# Shaping a minibinder against DIB1

The surface of DIB1 that this binder covers is formed by helices, neighbouring strands and loops, and it mixes hydrophobic side chains with charged ones. DIB1 is a spliceosomal protein, here from Dikarya, and the binder is a largely helical chain of 83 residues.

Target sequence: MSYFLPHLPSGWHVDEAIKSEEDRVVVLRFGHDWDSQCMMMDETLYSVAEKVQNFAVIYLVDITEVPDFNKMYELYDPCTVMFFYRNKHIMIDLGTGNNNKI

Starting binder: QKKEKRKKKEKIYEKAIYILIELILLKGILRVVKKIMELFPGSDDDDDEEFIRKAKKNRKKFIKEYAELKEEFKKLLKKLKKQ

Every structure and effect described here is predicted, and none comes from a binding measurement. Each candidate is compared with the baseline, the best design up to that point. Substitutions are always in the binder, and DIB1 residues are labelled as the target's.

## I17->A/I36->R

Both isoleucines lie in the binder's first helix. The starting design cannot be placed reliably on the target, so neither has known partners. With I17->A/I36->R, predicted binding comes out weaker than for the baseline, which stays. The candidate has no reliable placement either, leaving no contacts to explain the difference.

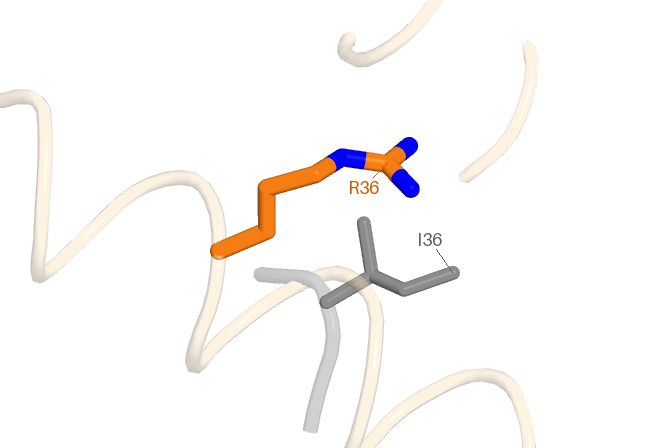
I36->R with the old binder laid onto the new pose and no target residue near enough to draw; close-ups show old side chains in gray, new ones in orange and target residues in blue. Each close-up shows one of several predicted models, with close polar atoms joined by dashes; some don't hold up in repeat predictions, and the text doesn't count them.

## I29->M/R31->L

These first-helix positions also have no assignable contacts. All told, the I29->M/R31->L variant is predicted to bind more strongly, and it becomes the baseline. A defined pose emerges, with M29 against target F83 and L31 against target I92, D93 and L94. Leucine plausibly suits this mostly nonpolar loop better than charged arginine, though the two substitutions share the credit.

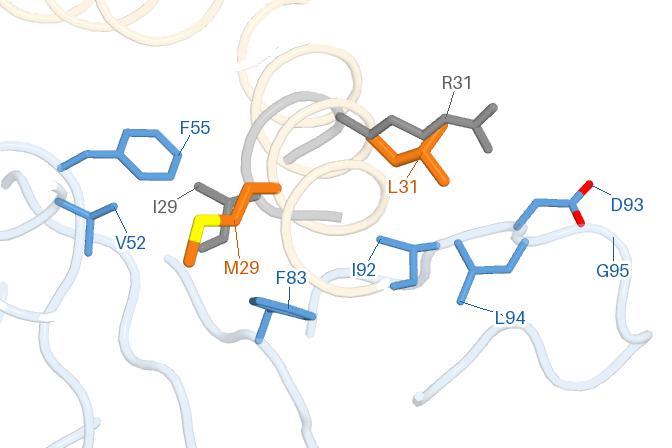
R31->L and I29->M with target V52, F55, F83, I92, D93, L94 and G95.

## V32->L/R53->K

V32, in the first helix, nestles against target V25, F83 and I90, while R53, in the second, has no lasting partner. Modelled engagement of the target by this variant wanes, and it is dropped. L32 additionally reaches target F55 and I92, but binder L31 loses target D93. The larger side chain may displace its neighbours, so touching more need not mean fitting better.

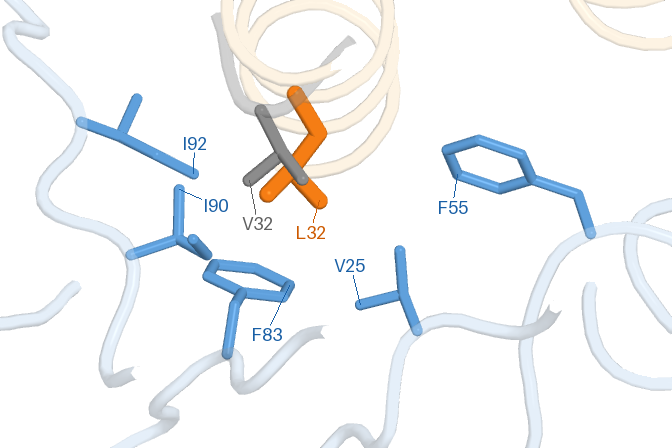
V32->L with target V25, F55, F83, I90 and I92.

## I19->A/L25->I/F51->Q

In the first helix, I19 makes no steady contact and L25 rests on target M41, T44 and L45. F51, in the second, lies against target D23 and Y85. As for this trio, the binder ends up binding better in the prediction, and all three are kept.

A19 stays uninvolved, I25 keeps the same partners, and Q51 hydrogen-bonds to target D23. Binder M29 gains target A56, I36 gains target F55, and L39 replaces F40 against target Y85. An amide probably suits the aspartate better than a phenyl ring does, but its contribution is not isolated.

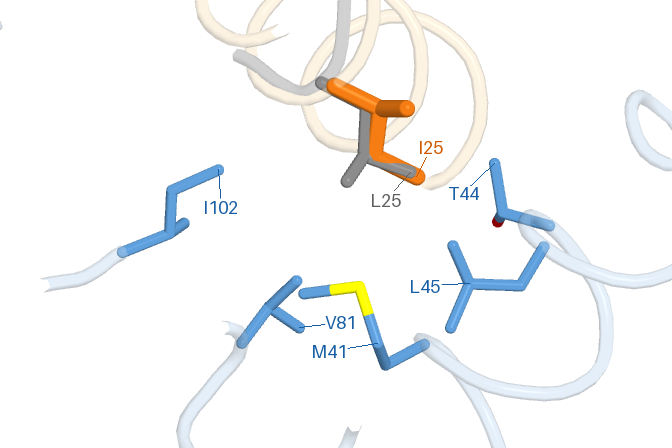
L25->I with target M41, T44, L45, V81 and I102.

## Y18->V/V32->L

Y18, in the first helix, leans on target M40 and E43 and hydrogen-bonds to the latter. V32 sits against target V25, F83 and I90. Predicted affinity for this pair: sharply worsened, so the baseline stands. The binder no longer finds a dependable pose. Losing the tyrosine's bond, crowding position 32, or both could be responsible.

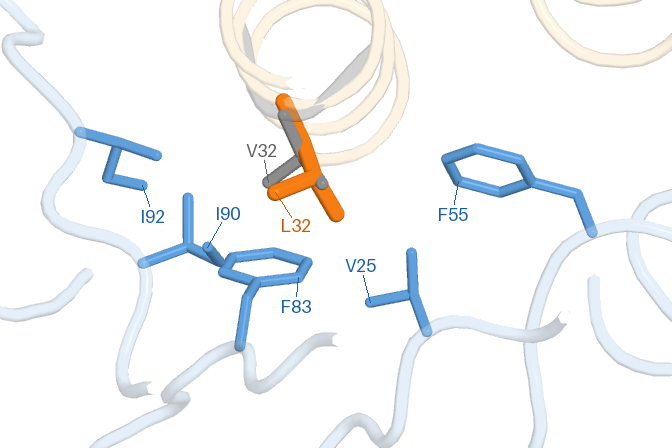
V32->L overlaid on the earlier pose, with target V25, F55, F83, I90 and I92.

## V32->I/N58->L

V32 has the same hydrophobic partners, and N58 in the second helix touches target F55. The computed outcome of V32->I/N58->L is a large loss of binding, and the candidate is discarded. Its placement becomes uncertain. Isoleucine adds just one carbon to valine, which may hint at a tight site, although N58->L could equally be the cause.

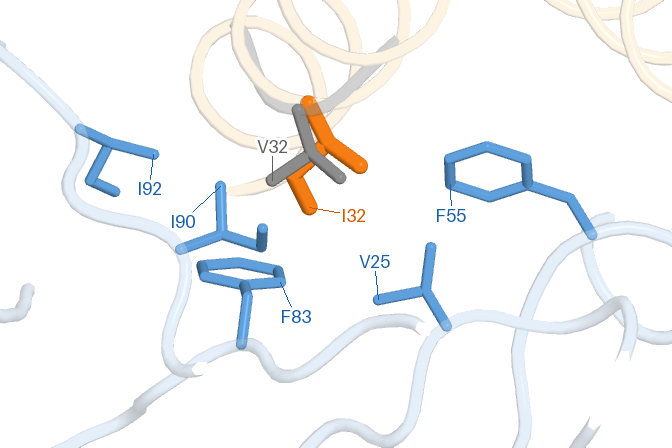
V32->I overlaid on the earlier pose, with target V25, F55, F83, I90 and I92.

## Y18->W/L39->M/Q51->K

Y18 and Q51 hydrogen-bond to target E43 and D23 respectively, and L39, late in the first helix, meets target Y85. With these substitutions, predicted binding comes out far weaker than for the baseline, which remains. No trustworthy pose survives. Tryptophan is bulkier than tyrosine and lacks its hydroxyl, but the blame cannot be divided among the three changes.

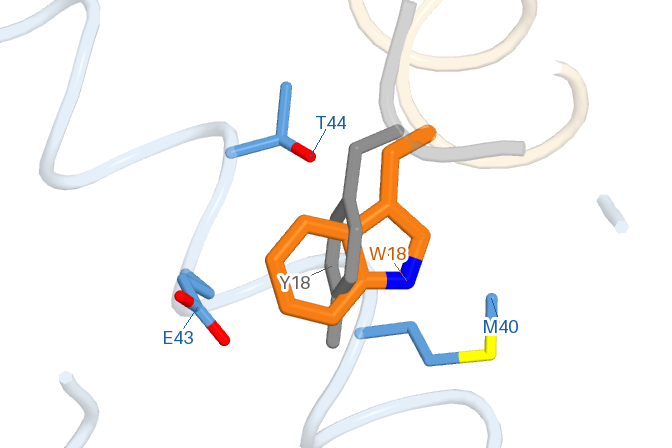
Y18->W with target M40, E43 and T44.

## I24->T/I36->A

In the first helix, I24 touches target I102, and I36 lies against target F55 and Y85. All told, this variant is expected to bind much more weakly and is set aside. The model cannot settle on a placement. Both substitutions strip away nonpolar surface, probably leaving hydrophobic target residues less well covered.

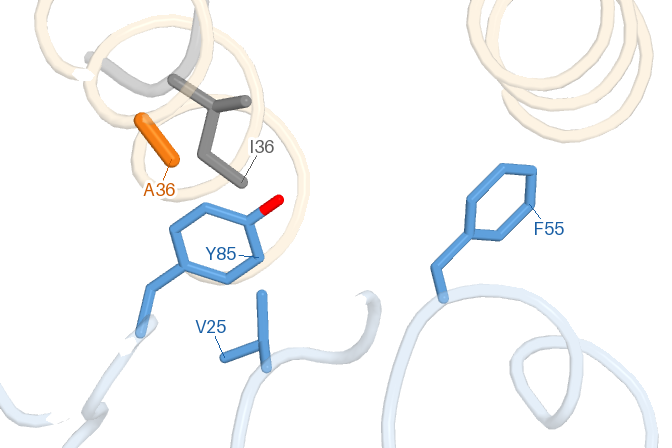
I36->A with target V25, F55 and Y85.

## V32->M

This candidate changes only the valine facing target V25, F83 and I90. Predicted engagement of the target falls steeply, and valine stays. The pose again becomes unreliable, and this time position 32 alone is responsible. Even a flexible hydrophobic side chain appears too large here.

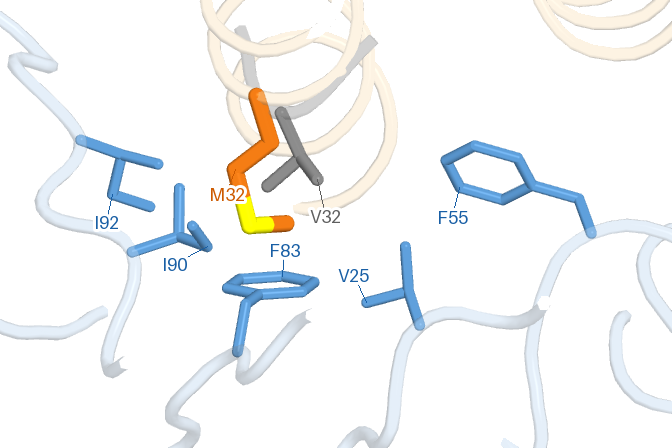
V32->M overlaid on the earlier pose, with target V25, F55, F83, I90 and I92.

## V33->A/K78->A

V33 in the first helix touches target F55, while K78 in the second has no steady contact. As for V33->A/K78->A, the binder ends up with better computed binding, and both are carried forward. A33 still meets target F55, and A78 stays uninvolved. The contacts do not explain the gain, though alanine's strong helix preference or a closer fit to the ring might.

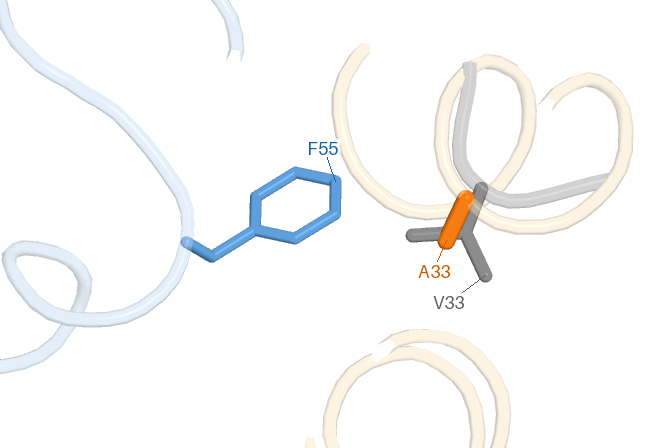
V33->A with target F55.

## Y18->V

Here the only change is to the tyrosine that covers target M40 and bonds to target E43. Modelled affinity: greatly worsened, and Y18 is retained. The binder cannot be positioned with confidence. Valine has neither the ring's reach nor its hydroxyl, suggesting that the tyrosine anchors this end of the interface.

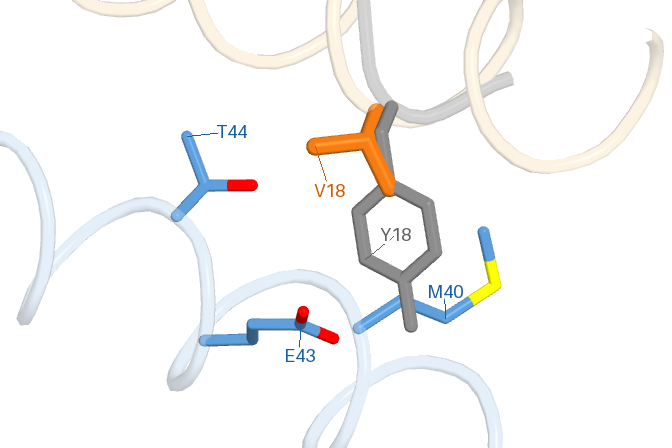
Y18->V with target M40, E43 and T44.

## Y18->V/I21->Q

I21, one helical turn from Y18, sits against target M40, M41 and T44, while Y18 holds target M40 and E43. The predicted outcome is a large loss of binding, leaving the baseline in place.

V18 makes no lasting contact, and Q21 keeps target M40 and hydrogen-bonds to target T44. Binder E22 trades its contact with target V48 for a hydrogen bond to target S47, and binder D48 forms a salt bridge with target R86. These polar links apparently cannot replace the tyrosine and the lost packing.

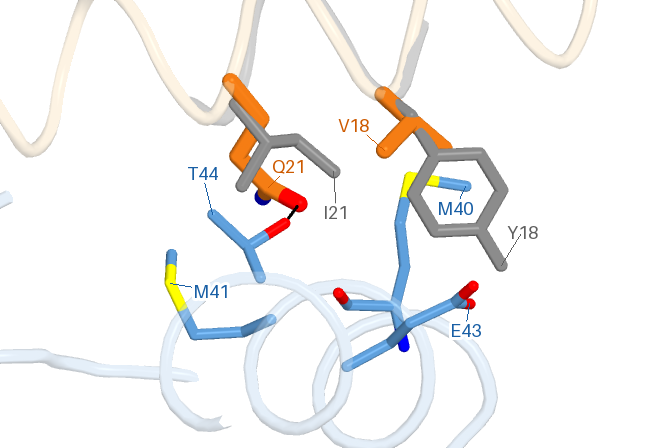
I21->Q and Y18->V with target M40, M41, E43 and T44.

## K35->I/K54->N/E65->W

K35 in the first helix rests on target I90. In the second, K54 grazes target D23 and N54, and E65 grazes target K51. With this trio, predicted binding comes out far weaker, and none is kept.

I35 retains target I90, binder N54 has no steady partner, and W65 lies against target R24, N54 and F55. Binder M29 exchanges target A56 for V52, I36 loses target F55, and F40 replaces L39 at target Y85. The bulky tryptophan may shift the binder's seating, but it is not tested alone.

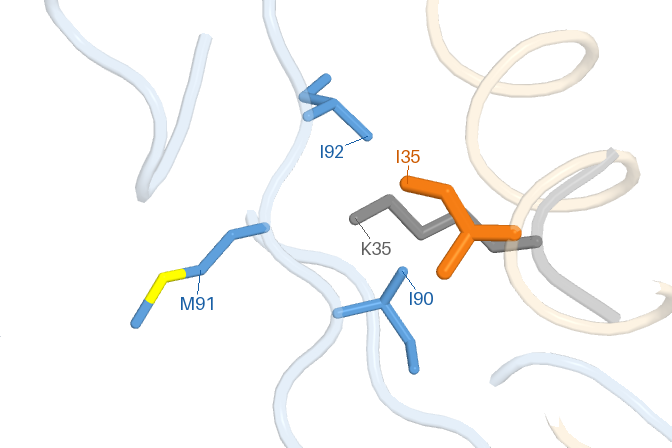
K35->I with target I90, M91 and I92.

## E14->W

E14 lies one turn before Y18 and has no steady target contact. All told, the E14->W variant is predicted to bind more strongly, and it becomes the baseline. W14 only brushes target M40. The ring may extend the nonpolar cover over that methionine, although so light a contact is a tentative explanation.

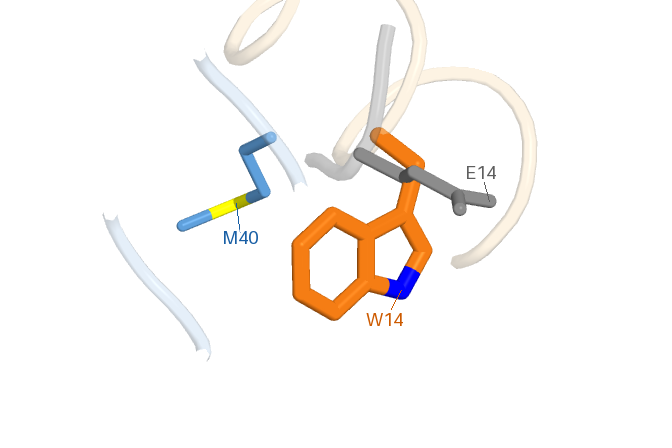
E14->W with target M40.

## K3->S/V32->M

K3, early in the first helix, has no lasting partner, and V32 still faces target V25, F83 and I90. Computed engagement by this variant weakens, and it is dropped. S3 remains uninvolved, while M32 adds target F55 and I92, as leucine did. A pose persists on this baseline, but the extra bulk again seems unwelcome.

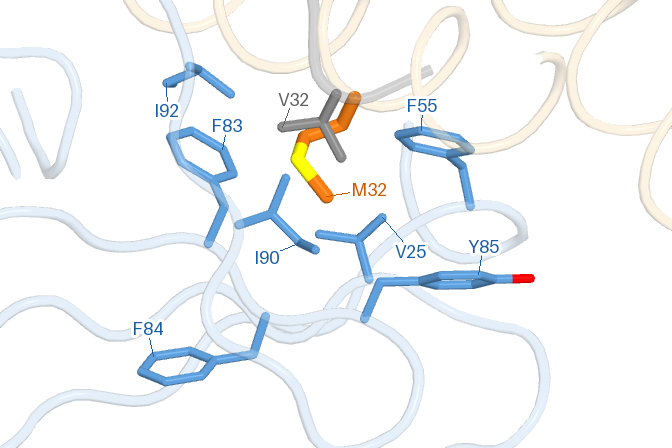
V32->M with target V25, F55, F83, F84, Y85, I90 and I92.

## I21->L/Q51->F/N58->T

I21 touches target M40, M41 and T44, Q51 now hydrogen-bonds to both target D23 and Y85, and N58 meets target F55. As for this combination, the binder ends up binding far worse in the model, so the baseline holds.

L21 and T58 keep their partners. F51 touches target D23 and Y85 without hydrogen bonds, and binder F40 replaces L39 at target Y85. The lost bonds are a plausible cause, consistent with the earlier gain when Q51 arrived, though both comparisons involve other substitutions.

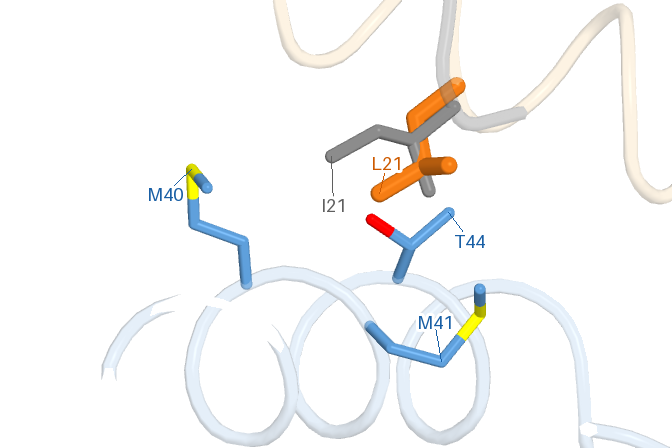
I21->L with target M40, M41 and T44.

## Q1->H/K7->Q/Y18->V

Q1 at the chain's tip and K7 in the first helix make no steady contacts, whereas Y18 engages target M40 and E43. Expected affinity: much worsened, and the candidate is discarded.

H1 and Q7 find no partners, and V18 merely skims target T44. Binder W14 settles against target M40, and K35 hydrogen-bonds to the backbone of target M91. Neither seems to make up for the missing tyrosine.

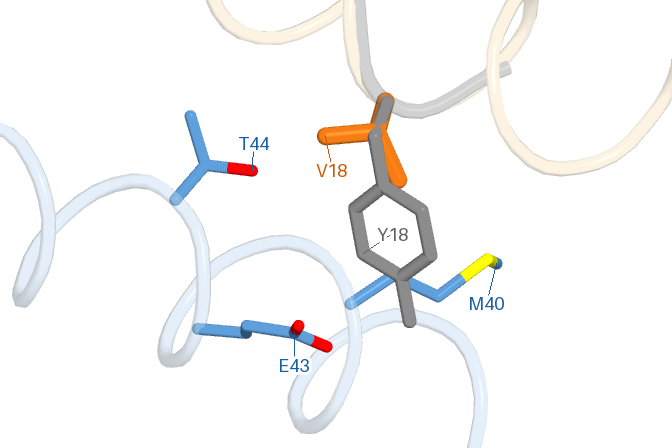
Y18->V with target M40, E43 and T44.

## F40->L/E65->I

F40, in the loop after the first helix, lies against target R86, and E65 grazes target K51. The predicted outcome is a loss of binding, so neither substitution is kept.

L40 only skims target Y85 and R86, and I65 still grazes target K51. Binder M29 loses target A56 and F83, and I36 loses target F55. Meanwhile M29, L31 and V32 gain target V52, L94 and F55, respectively. An aromatic ring may suit the arginine better than leucine does, but E65->I could also contribute.

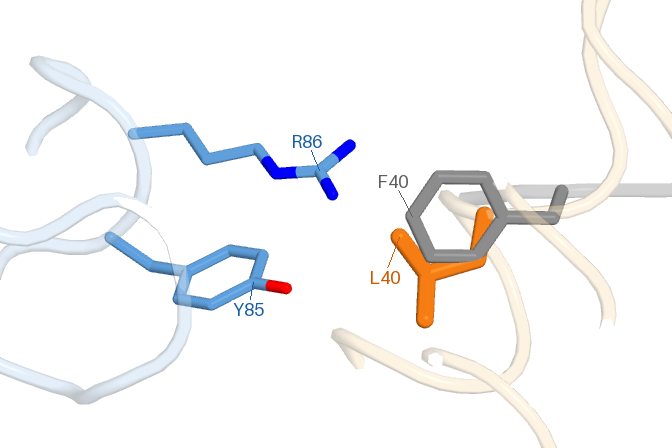
F40->L with target Y85 and R86.

## The resulting design

The best design carries E14->W/I19->A/L25->I/I29->M/R31->L/V33->A/F51->Q/K78->A. It is predicted to bind far better than the start, with a confidently modelled interface.

Final binder: QKKEKRKKKEKIYWKAIYALIELIILKGMLLVAKKIMELFPGSDDDDDEEQIRKAKKNRKKFIKEYAELKEEFKKLLAKLKKQ

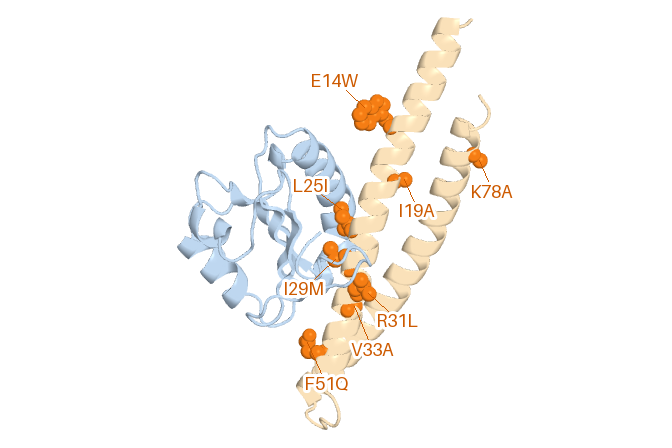
The whole final complex, with the target in pale blue, the binder in pale orange and side chains that differ from the start as orange spheres.

## What DIB1 wants from a binder

The predictions favor a long helix with a closely fitted, mostly hydrophobic face. At one end, they favor binder Y18 bonding to target E43, with W14 nearby and aliphatic I21 and I25 covering target M40, M41, T44 and L45. In the middle, M29, compact V32, small A33 and I36 fit around target F55 and F83. Binder I24 and L31 cover target I102 and I92, while L39 and aromatic F40 meet target Y85 and R86.

On the second helix, the models favor a hydrogen-bonding glutamine at 51, facing target D23 and Y85. Binder N58 and F62 flank target F55, and K61 bonds to the backbone of target K51.

The predictions argue most clearly against replacing Y18 or enlarging V32. Less directly, since these changes come in groups, they disfavor trimming I24 and I36 or replacing Q51 and F40. Throughout, they favor preserving the fit of the central contacts over simply adding new ones.